# Antibody variants against a DUF4160 domain-containing protein

The target is a DUF4160 domain-containing protein from Pseudomonadota.

Target sequence: MPTVLRKYGLRFHFYGFDMGEPRHIHVAGHGGTAKIWLEPIELVEAKGFNAGDLKRIMEVVTDHHGQFVEAWDEFSKSVS

Starting Fv, numbered sequentially along its heavy (H:) and light (L:) chains: VH: QITLKESGPTLVKPTQTLTLTCTVSGFSLTDYAVHWIRQPPGKALEWLGVILHNGKTEYNAAFMSRLTITKDNSKNQVVLTMNNMDPVDTATYYCARIEPEIFSFAYWGQGTLVTVSS VL: DIQMTQSPSSLSASVGDRVTITCKASQDIQDEFAWYQQKPGKAPKLLIYDATSRYTGVPDRFSGSGYGTDFTFTISSLQPEDIATYFCQQHLRVPLTFGQGTKLEIK

Co-folded model of the target and the binder:
Amino acid sequence: MPTVLRKYGLRFHFYGFDMGEPRHIHVAGHGGTAKIWLEPIELVEAKGFNAGDLKRIMEVVTDHHGQFVEAWDEFSKSVS
Amino acid sequence: QITLKESGPTLVKPTQTLTLTCTVSGFSLTDYAVHWIRQPPGKALEWLGVILHNGKTEYNAAFMSRLTITKDNSKNQVVLTMNNMDPVDTATYYCARIEPEIFSFAYWGQGTLVTVSS
Amino acid sequence: DIQMTQSPSSLSASVGDRVTITCKASQDIQDEFAWYQQKPGKAPKLLIYDATSRYTGVPDRFSGSGYGTDFTFTISSLQPEDIATYFCQQHLRVPLTFGQGTKLEIK
Repeated sequence: MPTVLRKYGLRFHFYGFDMGEPRHIHVAGHGGTAKIWLEPIELVEAKGFNAGDLKRIMEVVTDHHGQFVEAWDEFSKSVS
Repeated sequence: QITLKESGPTLVKPTQTLTLTCTVSGFSLTDYAVHWIRQPPGKALEWLGVILHNGKTEYNAAFMSRLTITKDNSKNQVVLTMNNMDPVDTATYYCARIEPEIFSFAYWGQGTLVTVSS
Repeated sequence: DIQMTQSPSSLSASVGDRVTITCKASQDIQDEFAWYQQKPGKAPKLLIYDATSRYTGVPDRFSGSGYGTDFTFTISSLQPEDIATYFCQQHLRVPLTFGQGTKLEIK
């Protein structure tokens, strides 16, 4: 379950067993969790985040989009 | 209060199928994954597999040919099925949940010892 | 699979002693690493997550350090209630793997 980025008390990560799905990133922190597609950037599901947290999360995903896609592709190669 | 509890037979004969049930409380199986982990007497813990909130499963390759994890969200139950049991499968079996913020097993069932012998 | 190798296998120390246990990963796991305590007949208890962070309610005499492949767990001043087996775990990739444990006893 590799962590790609820690920012604002949030953990942006993958599950290794998700690498057969479309590119996405998981977020955990502040008592909440979320799943976000990377292509296009779209919130899939969220629990325990308020509107401000979600706005912050989507900004981070947008700002770090290239990093997250590159990390996904690299980790996907390593789990097979 | 978050709890997990394993239940099922404590004695199984070689070649039989083991079925264990993990009953959870204080959280929803639609929100959290549940893992199965075993510990042979005096040996290291072995991760068996996981069932995710959405029902997707992942298994340890060493066991995947005879291991199935299923769940019933409405009953708060996760079920481990392991075919063709052997005396080397004697272990304490745990169900456990990760705390997502820290990626570590913060919640464990009490465990159930399963003995495989004639 | 990522192998987790602990040292020593067993350890005997006096109350008040500083105790150090090590764990080596067979490949770089960054800080995707945890330490657990297990008393006989009980489920494991989380002590340290992300290699260095104490879990809620864990006394500050317990600490962890390391990054990459080499990790250290320390009890700064051993207490009688610290008799247990301690083991490490990596969570970078499946299968999740655990060290074989270090049995800690009081002299």

All structures and binding outcomes here are computed, and none has been checked by experiment.

## Around the target's N-terminus

The first variant is L:Leu92→Tyr, at a leucine that rests against target Pro2 and shares a backbone hydrogen bond with target Met1. Predicted binding is essentially unchanged, so the starting design remains the reference, meaning the best so far. Tyrosine makes the same contacts, and its ring apparently adds little in this setting.

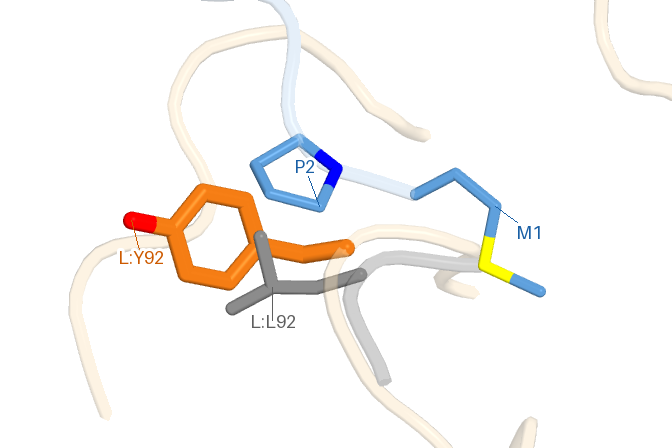
L:Leu92→Tyr beside target Met1 and Pro2, with the old side chain gray, the new one orange and target residues blue. Only one of the repeated predictions is pictured each time, with dashes for its possible hydrogen bonds; the text goes by what most predictions agree on, which may be fewer bonds.

L:His91→Val alters the neighboring residue, whose backbone also bonds to that of target Met1. Predicted binding is reduced. The variant cannot be placed reliably, but valine branches close to the main chain and might disturb the geometry of that bond.

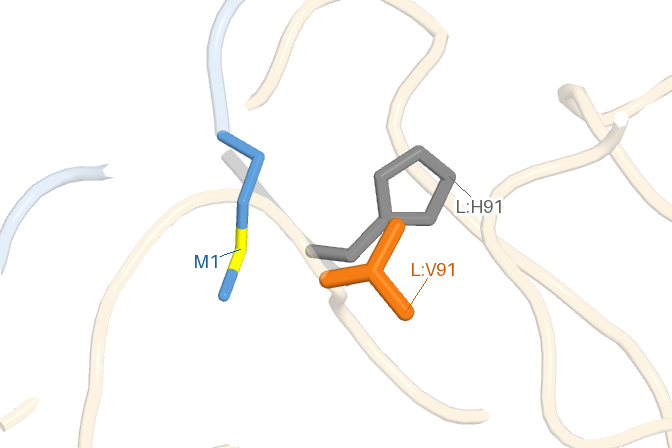
L:His91→Val with target Met1.

H:Phe103→Ile replaces a CDR-H3 ring lying against target Met1, Arg11 and His13. The modelled interface deteriorates, and phenylalanine stays. With no dependable structure to inspect, one can only suggest that isoleucine's β-branched shape fits poorly among these three residues.

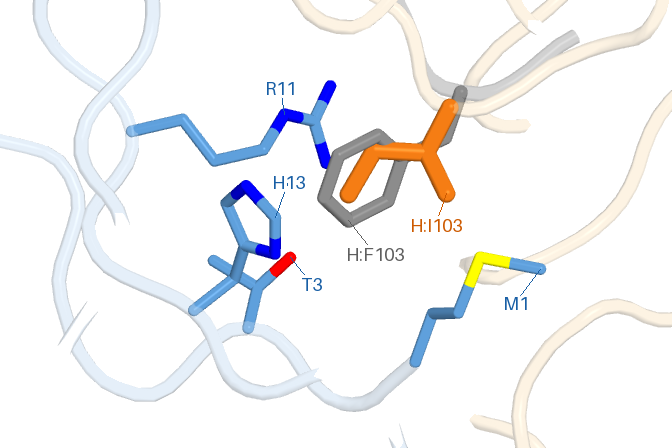
H:Phe103→Ile among target Met1, Thr3, Arg11 and His13.

In L:Arg93→Phe + L:Val94→Lys, the original arginine hydrogen-bonds to target Ser78 and the valine contacts target Phe17. The pair is inferior by the score and is dropped. Its binding geometry is uncertain. Losing a hydrogen-bond donor or putting a charge beside an aromatic ring could each be responsible.

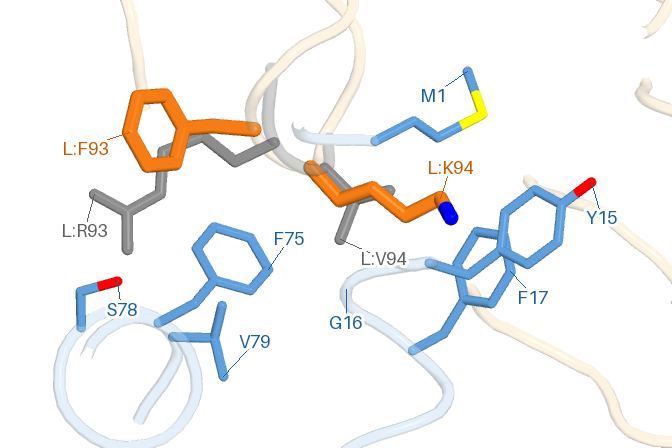
L:Arg93→Phe + L:Val94→Lys, overlaid on the reference pose, near target Met1, Phe17, Phe75 and Ser78.

## The CDR-H1 and CDR-H2 surface

H:Ala33→Asp changes a CDR-H1 residue that has no consistent contact with the target. Predicted binding is improved, and this variant becomes the reference. The aspartate only grazes target Tyr15, so direct contacts do not explain the gain.

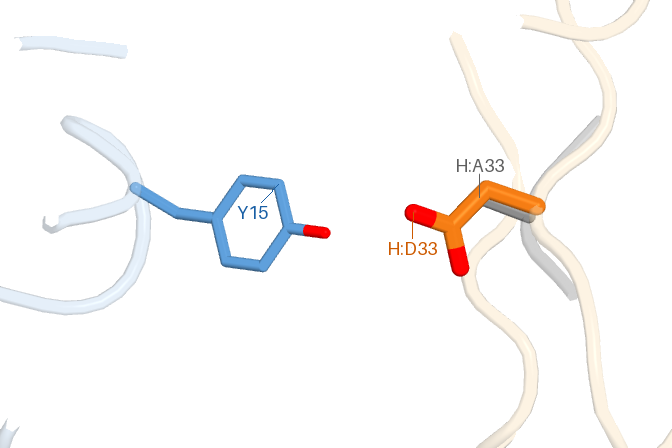
H:Ala33→Asp beside target Tyr15.

H:Lys56→Phe removes a CDR-H2 lysine that forms salt bridges with target Asp18 and Glu21. The mutation is predicted to diminish binding and is not kept. Phenylalanine merely brushes Glu21, which suggests that this acidic patch needs a positive partner more than extra hydrophobic surface.

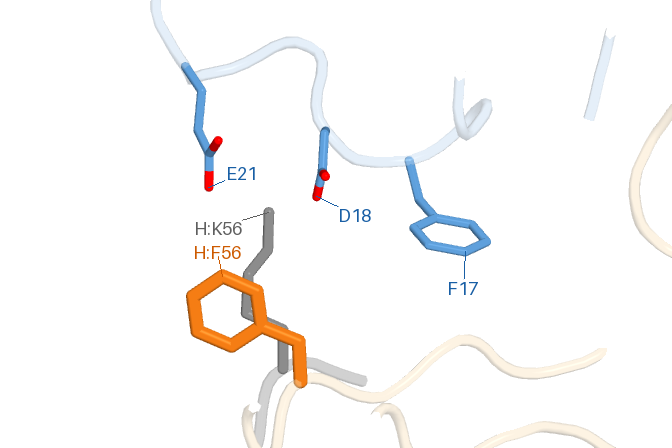
H:Lys56→Phe with target Phe17, Asp18 and Glu21.

In the same loop, H:His53→Ala trims a side chain that hydrogen-bonds to target Glu45. Predicted binding holds about level, and the reference keeps histidine. Alanine makes no lasting contact, so the bond seems to be worth little, perhaps because water can satisfy the glutamate equally well.

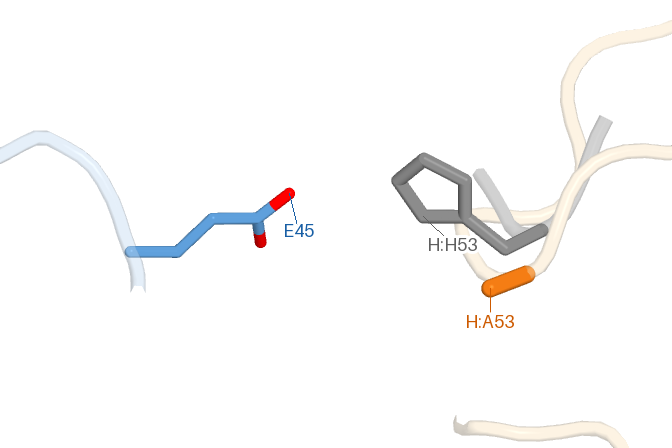
H:His53→Ala opposite target Glu45.

## CDR-H3 and the target's strands

H:Phe103→Leu again replaces the ring that sits on target Met1, Arg11 and His13. The modelled interface improves, and leucine is carried forward. It keeps all three partners, while H:Ile98 and L:His91 gain packing against target Met1 and H:Glu101 against target Ala28. Leucine is smaller than phenylalanine and branches farther from the backbone than isoleucine, so it may let its neighbors settle closer. The opposite results for two isomers suggest that shape matters here beyond hydrophobicity.

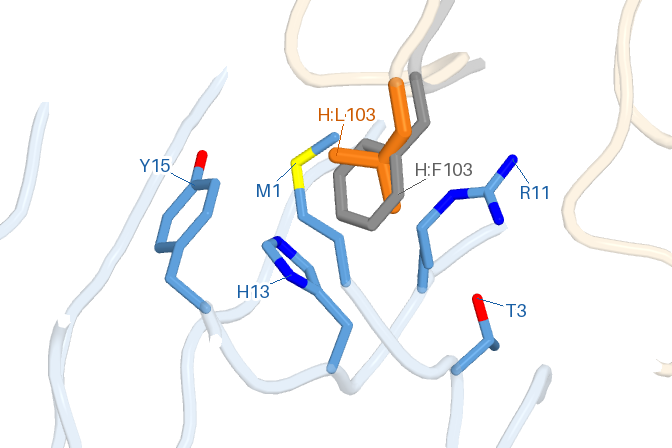
H:Phe103→Leu among target Met1, Thr3, Arg11, His13 and Tyr15.

H:Leu52→Tyr + H:Glu101→His changes two loops together. The leucine touches target Phe17, while the glutamate lies over target Ala28 and Gly29, hydrogen-bonds to the Gly31 backbone and uses its own backbone to bond with Arg11. Predicted binding is sharply reduced, and neither mutation is retained. No trustworthy pose emerges. Either new ring could crowd its site, but their effects cannot be separated.

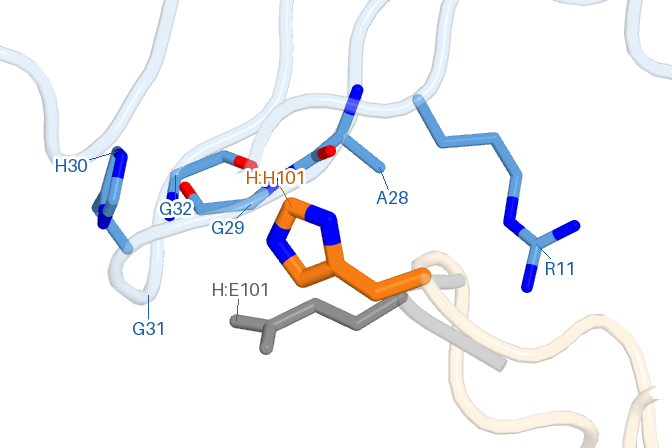
H:Glu101→His, superimposed on the reference pose, with target Arg11 and Ala28 through Gly32.

H:Glu58→Leu + H:Glu101→Gln neutralizes that same glutamate and another that leans on target Phe17. The variant roughly ties with the reference, which stands. H:Leu58 still meets Phe17, and H:Gln101 bonds to the backbones of target Gly29, Gly31 and Gly32 but no longer to Arg11. Elsewhere, H:Trp47 picks up target Phe17 and H:Leu103 target Tyr15, while L:Leu96 loses target Met1. These gains and losses plausibly cancel.

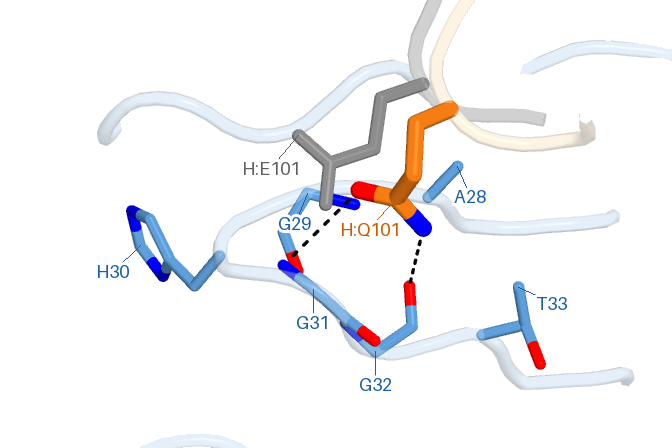
H:Glu101→Gln alongside target Ala28 through Thr33.

## The loops around target Met1, Arg11 and Phe17

L:Leu92→Tyr returns on a reference now carrying H:Asp33 and H:Leu103, where the leucine still contacts target Pro2 and the Met1 backbone. Here the mutation is predicted to boost binding, and it joins the reference. Tyrosine preserves both contacts and also reaches target Phe75. H:Trp47 gains packing with target Phe17 and L:Arg93 with target Ser78, though L:Leu96 leaves Met1. The added aromatic contact probably helps, and its absence in the first variant suggests that the heavy-chain mutations subtly alter how the antibody sits.

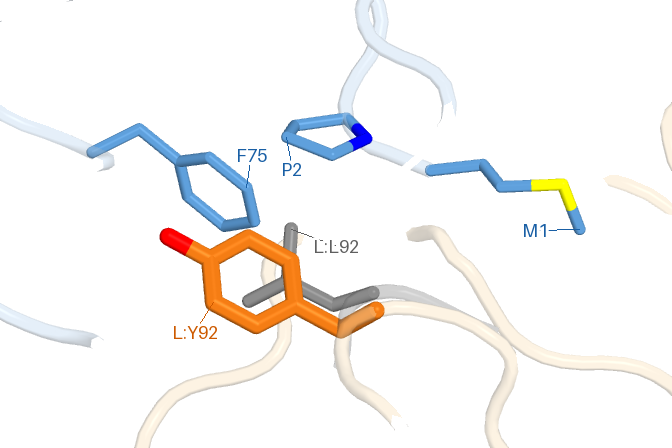
L:Leu92→Tyr with target Met1, Pro2 and Phe75.

L:Gln30→Arg lengthens a CDR-L1 residue that just skims target Pro2 and Thr3. There is no clear change in predicted binding, so glutamine remains. Arginine adds a hydrogen bond to the Thr3 backbone, but the cost of ordering and desolvating a long, charged side chain may offset it.

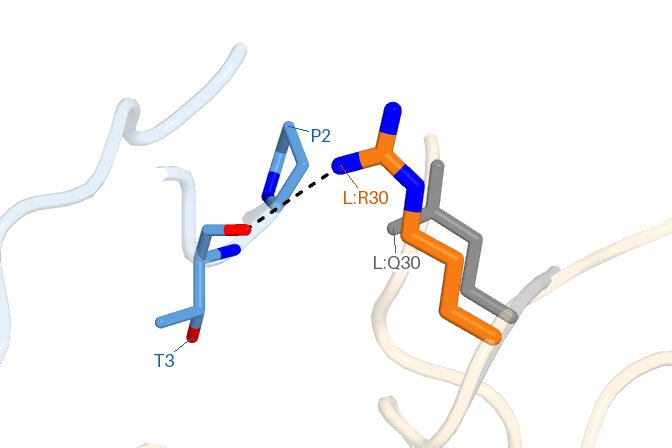
L:Gln30→Arg near target Pro2 and Thr3.

H:Ile102→Asp replaces a CDR-H3 residue in only marginal contact with target Arg11. The modelled interface deteriorates severely, and the variant is discarded. Despite its complementary charge, aspartate hardly engages Arg11 either, and H:Trp47 loses its contact with target Phe17. These changes do not account for so large a drop. Isoleucine may support the loop's shape, or another acid may be unwelcome next to H:Glu101.

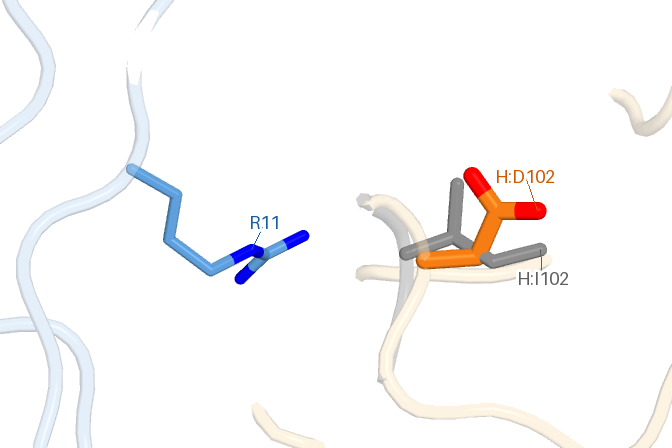
H:Ile102→Asp beside target Arg11.

L:Glu32→Asp + L:Tyr92→Arg changes two residues that touch target Met1 and Pro2. The glutamate also hydrogen-bonds to the backbone and side chain of target Thr3, and the tyrosine meets target Phe75. By the score the pair is about even with the reference and is not adopted. The shorter aspartate scarcely reaches the target, while arginine keeps the Met1 bond and Pro2 packing but misses Phe75. The contacts leave it unclear why these losses are tolerated.

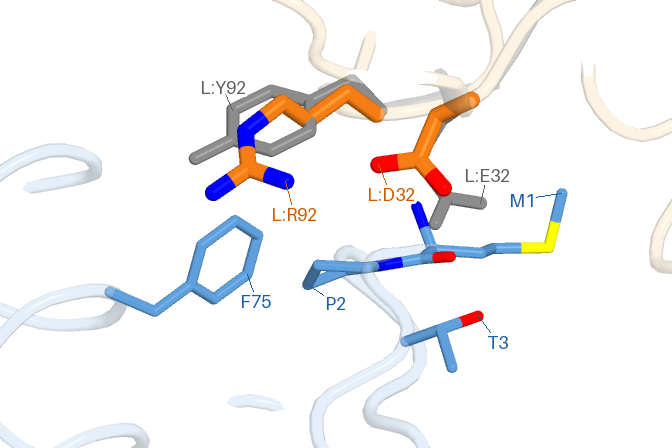
L:Glu32→Asp + L:Tyr92→Arg with target Met1, Pro2, Thr3 and Phe75.

L:His91→Tyr enlarges a residue that now both presses against target Met1 and bonds to its backbone. Predicted binding is reduced, leaving histidine in place. Tyrosine retains both interactions, so the contacts offer no explanation, though the bigger ring may strain its surroundings.

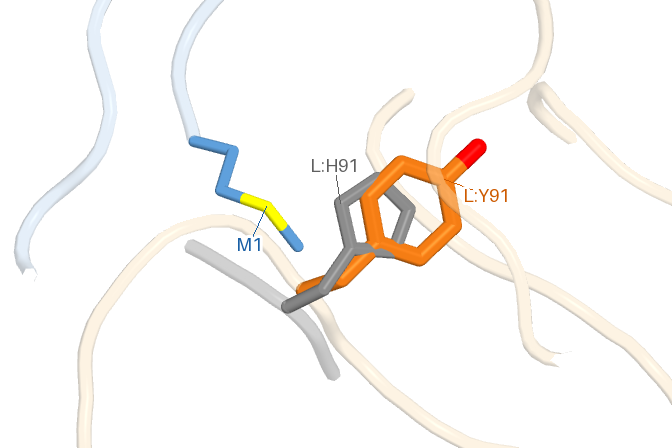
L:His91→Tyr next to target Met1.

H:Glu58→His + L:His91→Asn replaces the glutamate resting on target Phe17 and the histidine holding target Met1. This variant is superior by the score and becomes the reference. H:His58 stays against Phe17 and adds a hydrogen bond to its backbone, while H:His35 and H:Trp47 lose contact with it. L:Asn91 keeps the backbone bond to Met1 but gives up the packing, which L:Leu96 regains. The extra bond, a more compact residue at L:91, or both could be responsible, since neither mutation is tested alone.

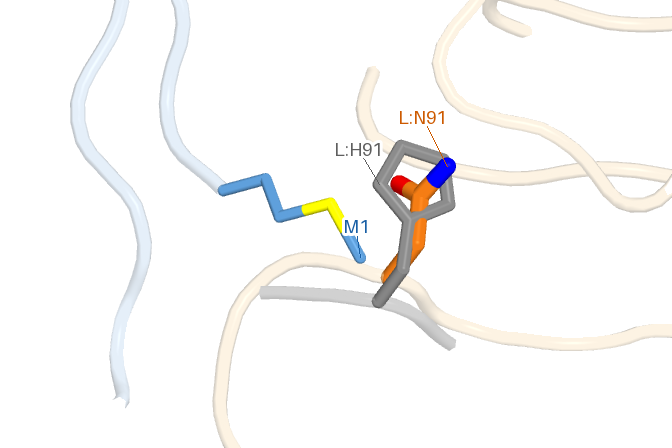
L:His91→Asn with target Met1.

## The whole interface

The best design carries H:Ala33→Asp + H:Glu58→His + H:Phe103→Leu + L:His91→Asn + L:Leu92→Tyr, and its predicted binding is greatly improved over the start, with a confidently modelled interface.

Final sequence: VH: QITLKESGPTLVKPTQTLTLTCTVSGFSLTDYDVHWIRQPPGKALEWLGVILHNGKTHYNAAFMSRLTITKDNSKNQVVLTMNNMDPVDTATYYCARIEPEILSFAYWGQGTLVTVSS VL: DIQMTQSPSSLSASVGDRVTITCKASQDIQDEFAWYQQKPGKAPKLLIYDATSRYTGVPDRFSGSGYGTDFTFTISSLQPEDIATYFCQQNYRVPLTFGQGTKLEIK

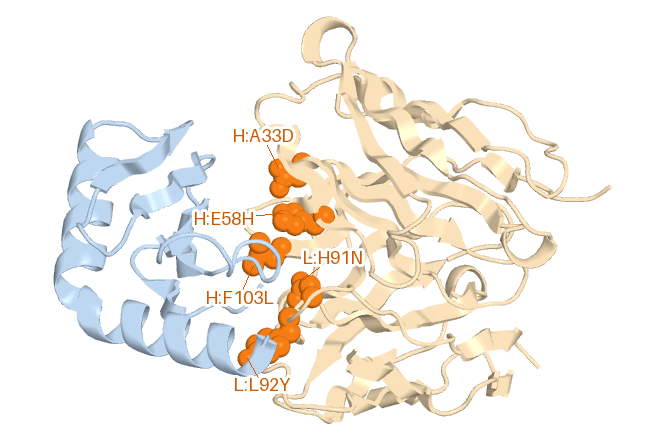
The final complex, with the target pale blue, the binder pale orange and side chains that differ from the start as orange spheres.

The predictions favor a binder that surrounds target Met1 with aliphatic side chains (H:Ile98, H:Leu103 and L:Leu96) and holds its backbone through L:91 and L:92. Leucine outperforms phenylalanine and isoleucine at H:103, and L:Tyr92 helps when it can reach target Phe75. Compact, polar L:Asn91 does well together with H:His58, which joins the nonpolar H:Val50, H:Leu52 and L:Val94 around target Phe17.

The models also retain complementary charges: H:Lys56 faces target Glu21, H:Asp31 meets target Lys47, and L:Asp31 and L:Asp50 cover target Arg6 and Arg11 between them. Of these, only the lysine is tested. Side-chain hydrogen bonds from H:53 and L:30 appear to matter little.

The predictions argue against aspartate at H:102 above all, and against phenylalanine at H:56, isoleucine at H:103, and valine or tyrosine at L:91. They also disfavor two pairs: L:Phe93 with L:Lys94 and, strongly, H:Tyr52 with H:His101.